Side-chain requirements of a minibinder against a DUF4358 domain-containing protein

The surface that the binder covers on its target, a DUF4358 domain-containing protein from Eubacteriales, combines a helix rich in tyrosines and acidic residues, a loop of small residues, and an adjoining stretch of loop, strand and helix. The binder is a 64-residue minibinder that lays two helices across this site.

Target sequence: MKKYIIGLSAALLLFSGCSNNKVELDPSTAVEKMSEEITFTDQFAPLDSENANRVYGVDADLVEDSTAMVGSGATAESIAMFKAVDAKSAQDIEKQLEVFIDGYIEGYSDYKPEEVPKLESAIIERKDVYVVLCISADNDAAKKVVSDTLNG

Starting binder sequence: MTRKQRLVKKLLRVFAPILFQQLIIINANANTGSKEYLGYFVNEFIEGVKDVLEDLKRILAMPD

In silico complex, binder last:
């Protein structure tokens, strides 16, 4: 009996019988929708995955897909979603985004200190392989939109 | 390292990420043909650079 036929059958049985992941999200679609529902005061530009990873200092090797819409820099406002390659990578992205927030608090404390409260209350929420970062004019209200997006 | 050198290094470390974000936005808008707010983004970058330059001038004017 051929070893490859047995191996393929076992792999197919494992995958075809076990699918319990939650809703699949597309970062581009989710970020666009959240940007319409969340209160922002700045003008936003969309960023593709390469540019989103670079702006937020997220290691591209951890990322399957990502999108951001970012403000001008005159505000600290932005919204981003990262889809990690696995759940462990999502935890690492979350930590990298915490580093990003800490750096921006230091920078905006000198540049535009009125933006610091938005950064101090910024949302970083992880669910499964997804991580969302949001810095808005009303992060308390934004939290519900982000949580609803991640929980479907 | 001198006091002025430390202040310059701190200034650049703190502002570089913000200026970097602004440059990425300008580049993305210029390359995609989406030009709706390009002038606004360029103007905000210019203002950020002016702020850095003013801070550098203050550091250089400090007494030794």
């Amino acid at each position: 009996m051929k070893k490859y036929i047995i191996g393929l059958s076992a792999a197919l049985l494992l995958f075809s019988g076990c699918s319990n992941n939650k809703v699949e999200l597309d970062p581009s679609t989710a970020v666009e929708k959240m940007s319409e529902e969340i209160t922002f005061t700045d003008q936003f530009a969309p960023l593709d995955s390469e540019n989103a990873n670079r702006v937020y200092g997220v290691d591209a090797d951890l990322v399957e897909d990502s999108t951001a819409m970012v403000g001008s820099g005159a505000t600290a406002e932005s919204i981003a979603m990262f889809k990690a390659v696995d759940a462990k990578s999502a935890q690492d992205i979350e930590k990298q985004l915490e580093v990003f927030i800490d750096g921006y608090i230091e920078g905006y404390s000198d540049y535009k200190p009125e933006e610091v409260p938005k950064l101090e209350s910024a949302i970083i929420e992880r669910k499964d392989v997804y991580v969302v970062l949001c810095i808005s004019a009303d992060n308390d209200a934004a939290k519900k939109v982000v949580s609803d997006t991640l929980n479907g | 390292m001198t006091r002025k050198q430390r202040l310059v290094k701190k200034l650049l470390r703190v502002f570089a990420p913000i200026l970097f974000q602004q440059l990425i936005i300008i580049n993305a808008n210029a390359n995609t043909g989406s030009k709706e707010y390009l002038g606004y983004f360029v103007n905000e970058f210019i203002e950020g650079v002016k702020d850095v330059l003013e801070d550098l001038k203050r550091i250089l004017a400090m007494p030794d």

The binder's first helix runs from the target helix bearing Y104, E106, D110 and Y111, past the G71 to A74 loop, to target N51, R54 and V55. Its second helix reaches from target D42 and Q43 across the same loop to D110 and Y111. All structures here are computed, and every binding outcome is a prediction drawn from a modelled interface, not a measurement. Each design is made from, and compared with, the best design so far, called the parent.

The first design carries F41H, which replaces a second-helix phenylalanine resting against target Q43, A45 and S72. Relative to the parent, F41H is predicted to make a poorer binder. The model cannot place this variant reliably, so its contacts are unknown, but a smaller, more polar ring may cover this patch less well.

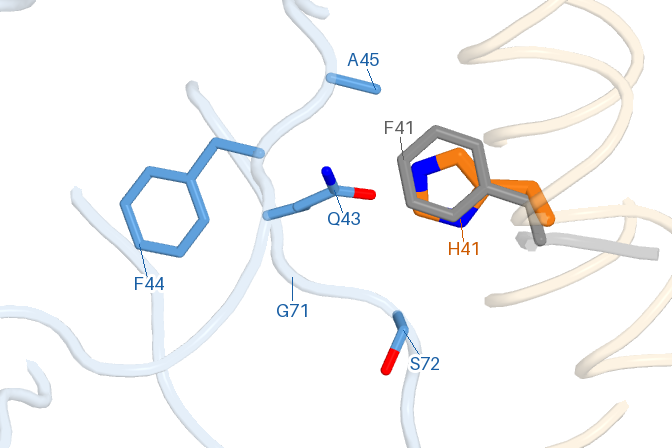
F41H is shown near target Q43, F44, A45 and S72, with the old side chain in gray, the new one in orange and target residues in blue. These views use one predicted model apiece and draw its polar contacts as dashes; the text follows the consensus of the predictions, so the two can differ.

Consider next F15N+Y40A. Binder F15 lies against target D110 and Y111, while binder Y40 hydrogen bonds to D42 and S72 and touches Q43. The pair tends to leave predicted binding alone, and the parent is retained. No dependable pose is available to explain why losing two aromatic rings costs so little, and opposing effects cannot be excluded.

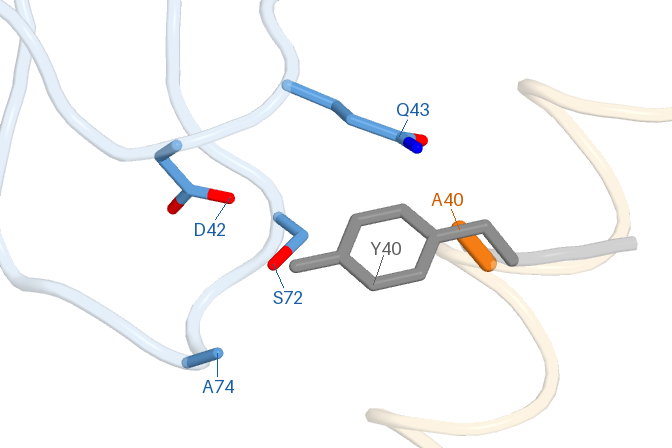
The Y40A replacement is shown with target D42, Q43, S72 and A74.

Y37A+F41M removes a tyrosine that touches and hydrogen bonds to target Q43, and exchanges the ring over Q43, A45 and S72 for a flexible chain. As a variant of the parent, it is a weaker binder in the prediction. Its pose is uncertain and neither replacement is tested alone, although the result agrees with F41H in suggesting that the phenylalanine is worth keeping.

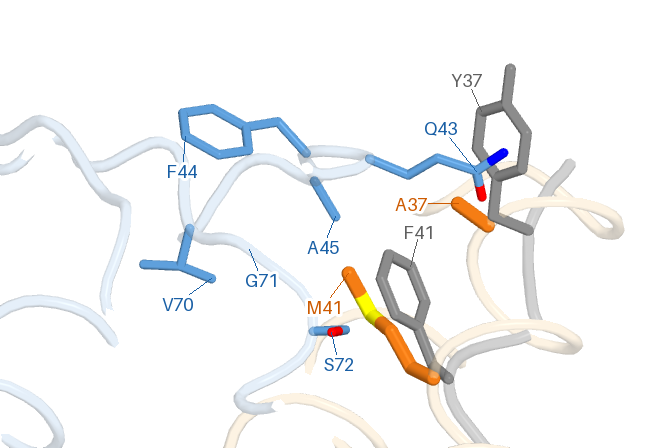
Y37A+F41M is shown with target Q43, F44, A45 and V70 to S72.

F15R puts arginine in place of the first-helix phenylalanine that contacts target D110 and Y111. It is a large gain for predicted binding, and this design becomes the parent. The arginine keeps both contacts and adds a salt bridge to D110, while packing shifts around binder positions 20 to 25. Arginine probably suits the site because its long stem can lie along the tyrosine while its charged tip pairs with the carboxylate.

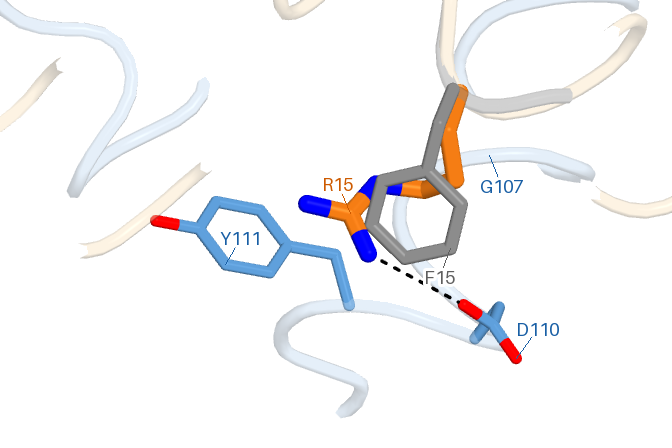
F15R is shown beside target G107, D110 and Y111.

P17W+Q22L alters two first-helix residues. Binder P17 sits against target Y104 and hydrogen bonds to it through the backbone, and binder Q22 touches target G73. Relative to the parent, the pair makes a far poorer binder in the model. No trustworthy pose emerges. Tryptophan may be too bulky for the space beside Y104, but the leucine could also contribute.

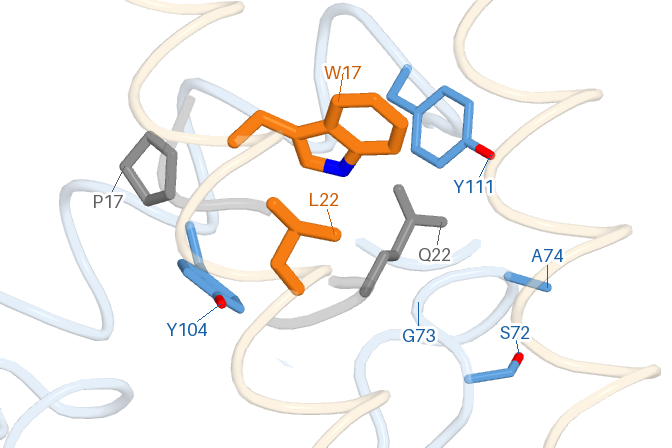
P17W+Q22L, laid onto the earlier design's pose, is shown with target S72 to A74, Y104 and Y111.

Consider D51F, which replaces a second-helix aspartate that touches target Y111 and lies near the similarly charged D110. It tends to leave computed binding where it was and is not carried forward. The phenylalanine also rests on Y111. Removing a repulsion might be expected to help, and the contacts do not explain why it brings no benefit.

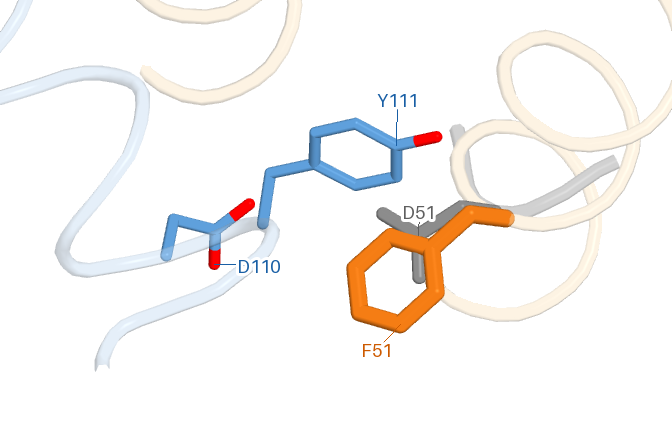
D51F is shown next to target D110 and Y111.

I18S shortens a first-helix isoleucine nestled among target Y104, G107, Y108 and Y111. This variant is predicted to be a far weaker binder than the parent. Serine reaches only Y108, and the salt bridge from binder R15 to D110 disappears. The likely reason is that the target's glycine leaves a hollow among the tyrosines, which a small polar side chain cannot fill.

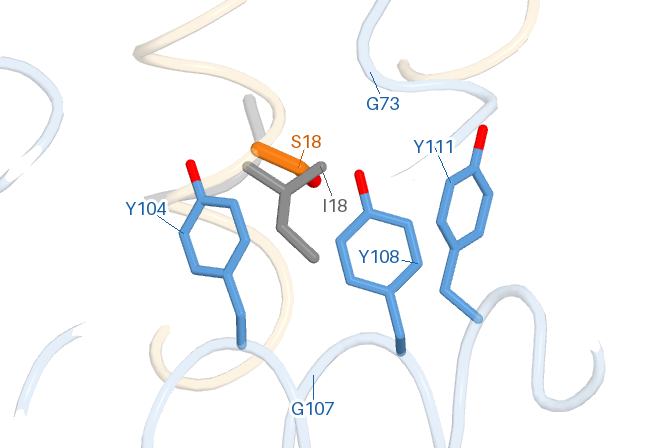
I18S is shown among target G73, Y104, G107, Y108 and Y111.

Y37K exchanges the tyrosine that leans on and hydrogen bonds to target Q43 for a lysine. It is a gain for modelled binding and joins F15R in the parent. The lysine hydrogen bonds to the backbone of target F44, and farther along the helix the backbone of binder G48 gains a hydrogen bond to Y111. A flexible amine may reach the loop backbone more easily than a rigid phenol, allowing the second helix to settle differently.

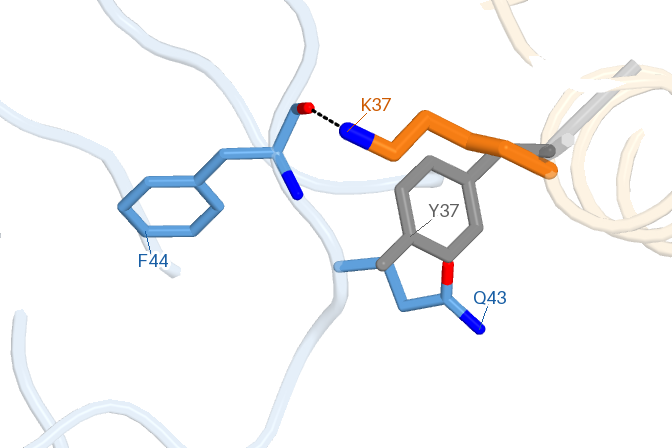
Y37K is shown with target Q43 and F44.

V14E+R15I replaces a valine lying on target E106 and G107, together with the arginine that contacts G107 and Y111 and pairs with D110. Relative to the parent, it is expected to bind much more poorly. The isoleucine still touches D110 and Y111 but cannot form a salt bridge, and the glutamate brings negative charge close to E106 and D110. Binder K10 picks up a bridge to D110, but binder R13 loses its bridge to E106 and P17 leaves Y104. Charge mismatch is a plausible cause, though the share of each replacement is unknown.

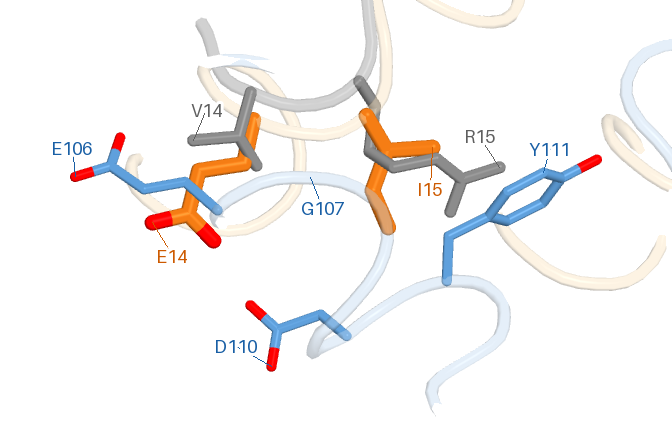
V14E+R15I is shown against target E106, G107, D110 and Y111.

Consider I18F+F20D, which enlarges the isoleucine contacting target Y104, G107 and Y108 and removes the ring covering target R54 and V55. The combination tends to worsen predicted binding. Binder F18 keeps the same partners, but D20 makes no lasting contact and P17 loses its hold on Y104. Either lost packing at position 20 or crowding at position 18 could be responsible.

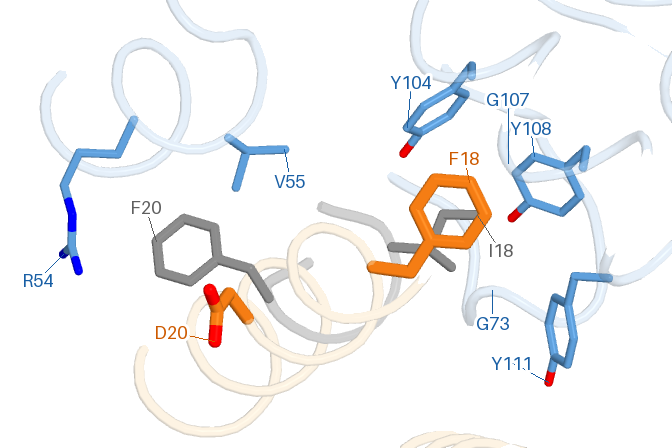
I18F+F20D is shown with target R54, V55, Y104, G107 and Y108.

R15E reverses the charge of the residue that bridges to target D110 and touches G107 and Y111. As a variant of the parent, it is computed to be a far weaker binder. The glutamate still lies against D110 and Y111, now placing one carboxylate beside another, and binder P17 and I18 both lose contact with Y104. Since the side chain remains in much the same place, its charge appears to be what matters most.

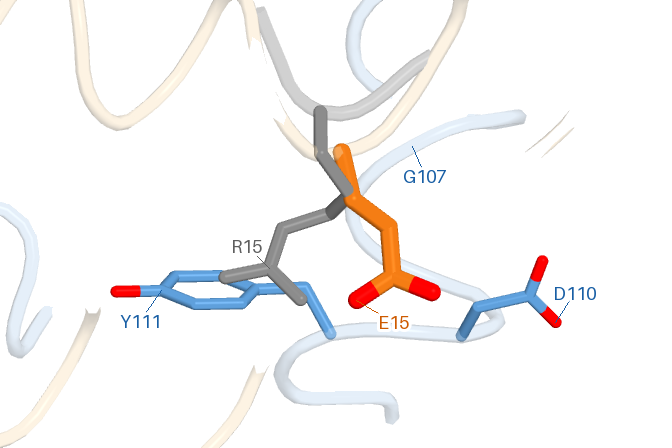
R15E is shown beside target G107, D110 and Y111.

A28V+D55K changes an alanine that only grazes target P46, L47 and N51, and a second-helix aspartate close to target D110. The pair is a gain for predicted binding, and both replacements enter the parent. The valine remains as peripheral as the alanine. The lysine lies against D110, forms a salt bridge with it and hydrogen bonds to its backbone, so turning repulsion into attraction is the likelier source of the gain.

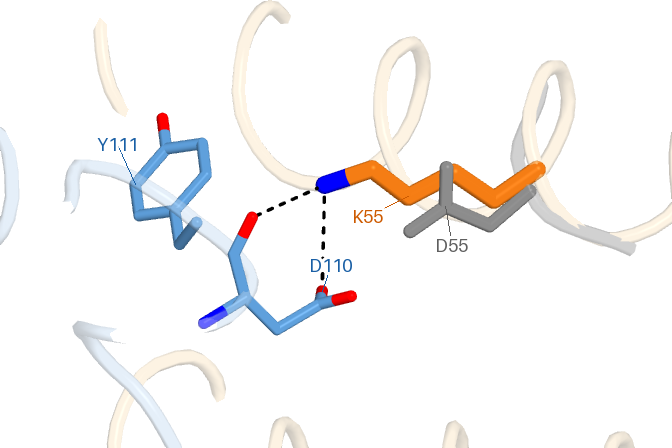
The D55K replacement is shown with target D110 and Y111.

Q22T shortens a glutamine that hydrogen bonds to the backbone of target S72 and touches G73. Relative to the parent, it gives an equivalent binder in the model and is not adopted. Threonine keeps the hydrogen bond while giving up the G73 contact, which suggests that a shorter polar side chain can serve this loop equally well.

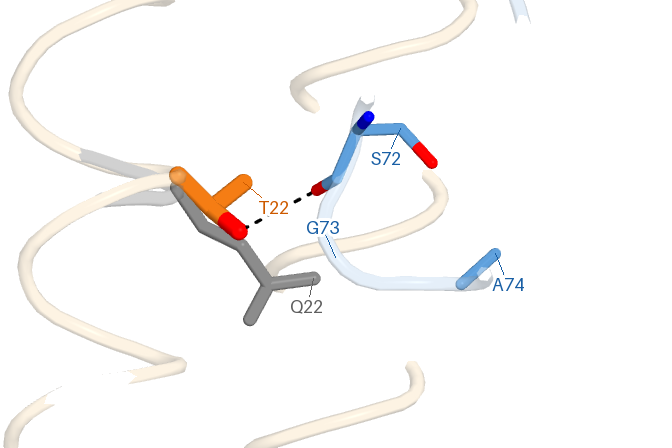
Q22T is shown along target S72, G73 and A74.

Consider V28A, which restores alanine where the valine skims target P46, L47 and N51. It tends to leave predicted binding unchanged, so the parent keeps its valine. The alanine has only glancing contact with L47 and N51. Because this design retains binder K55, it isolates D55K as the replacement behind the earlier gain.

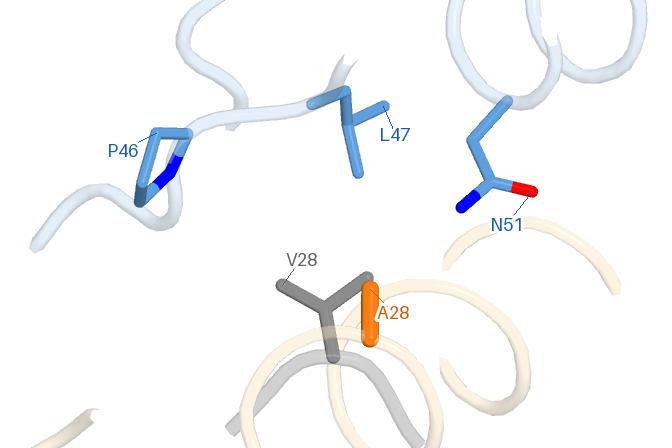
V28A is shown near target P46, L47 and N51.

E44Q removes the charge from a second-helix glutamate that rests on target S72 and A74. The variant is predicted to bind as effectively as the parent, which stays in place. Glutamine makes the same contacts, so the position probably contributes through packing more than charge.

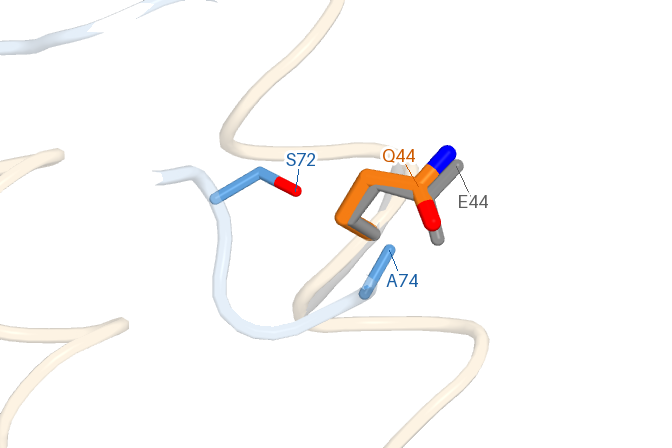
E44Q is shown with target S72 and A74.

Q21L replaces a glutamine that contacts target V55 and V70 and hydrogen bonds to Y104 and the backbone of G71. It is binding-neutral in the prediction and is not kept. Leucine stays against both valines but makes neither hydrogen bond, and the bond from binder P17 to Y104 is also lost. A better hydrophobic match to the valines may offset these losses.

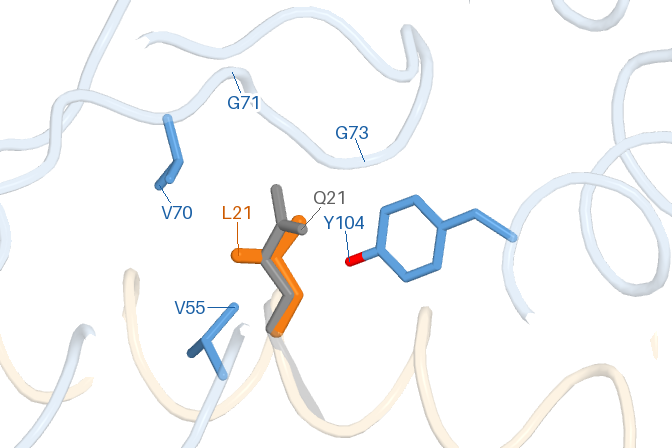
Q21L is shown among target V55, V70, G71 and Y104.

E44M+E47L substitutes hydrophobic residues for two binder glutamates, the first lying on target S72 and A74 and the second just brushing Y111. Relative to the parent, the pair makes an equivalent predicted binder, and the parent is unchanged. Each new side chain reproduces the contacts of the old one, suggesting that neither charge is needed at the interface.

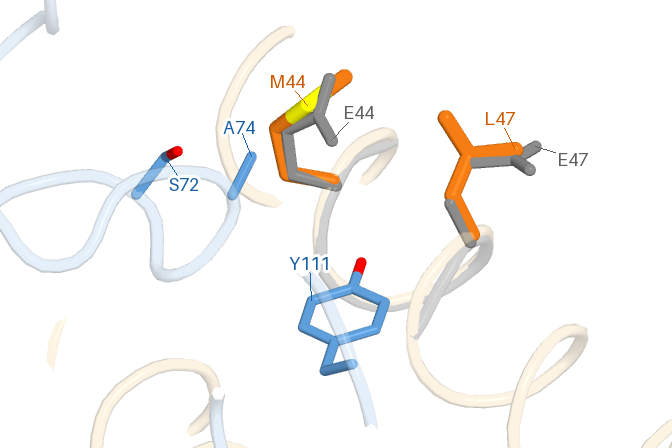
E44M+E47L is shown with target S72, A74 and Y111.

Consider G48M, which adds a side chain to a second-helix glycine whose backbone hydrogen bonds to target Y111. It tends to worsen modelled binding. Methionine touches G73 and Y111, but the backbone hydrogen bond is gone, as is the bond from binder Q21 to G71. Glycine probably permits a close approach that the added bulk obstructs.

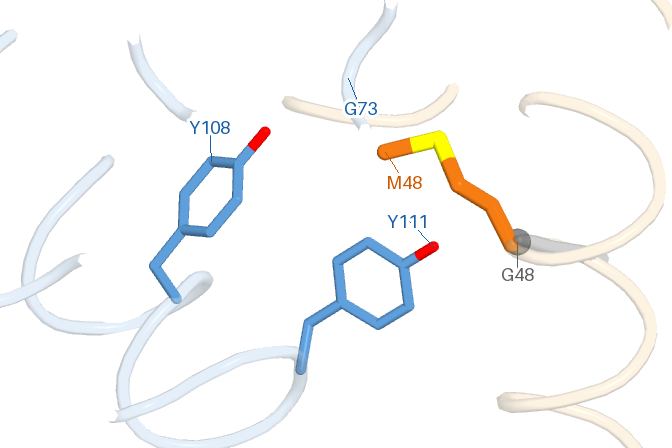
G48M is shown near target G73, Y108 and Y111.

The best design of the series is therefore F15R+A28V+Y37K+D55K. It is predicted to bind far better than the starting design, and its interface is modelled with confidence.

Final binder sequence: MTRKQRLVKKLLRVRAPILFQQLIIINVNANTGSKEKLGYFVNEFIEGVKDVLEKLKRILAMPD

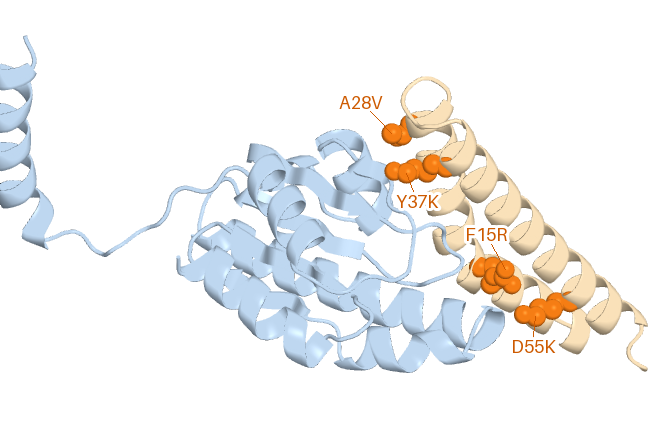
The whole final complex is shown with the target in pale blue, the binder in pale orange and the side chains that differ from the start as orange spheres.

Taken together, the predictions favor positive charge facing the target's acidic helix. Binder R15 and K55 converge on target D110 from the two helices, and binder R13 pairs with E106. Beside these charges, they favor a close hydrophobic fit, with isoleucine at position 18 among the target's tyrosines and glycine at 48 leaving room for Y111. Toward the other end of the site, they favor phenylalanine at 41 over target Q43, A45 and S72, and lysine at 37 reaching the backbone of target F44. Binder V14, P17 and F20 also seem worth preserving, although each is replaced only in combination.

The predictions are more permissive at binder positions 21, 22, 28, 44, 47 and 51, each of which accepts at least one alternative with little change. They disfavor acidic residues at 15 and 55, and probably at 14, along with a small polar residue at 18, histidine at 41 and bulk at 48.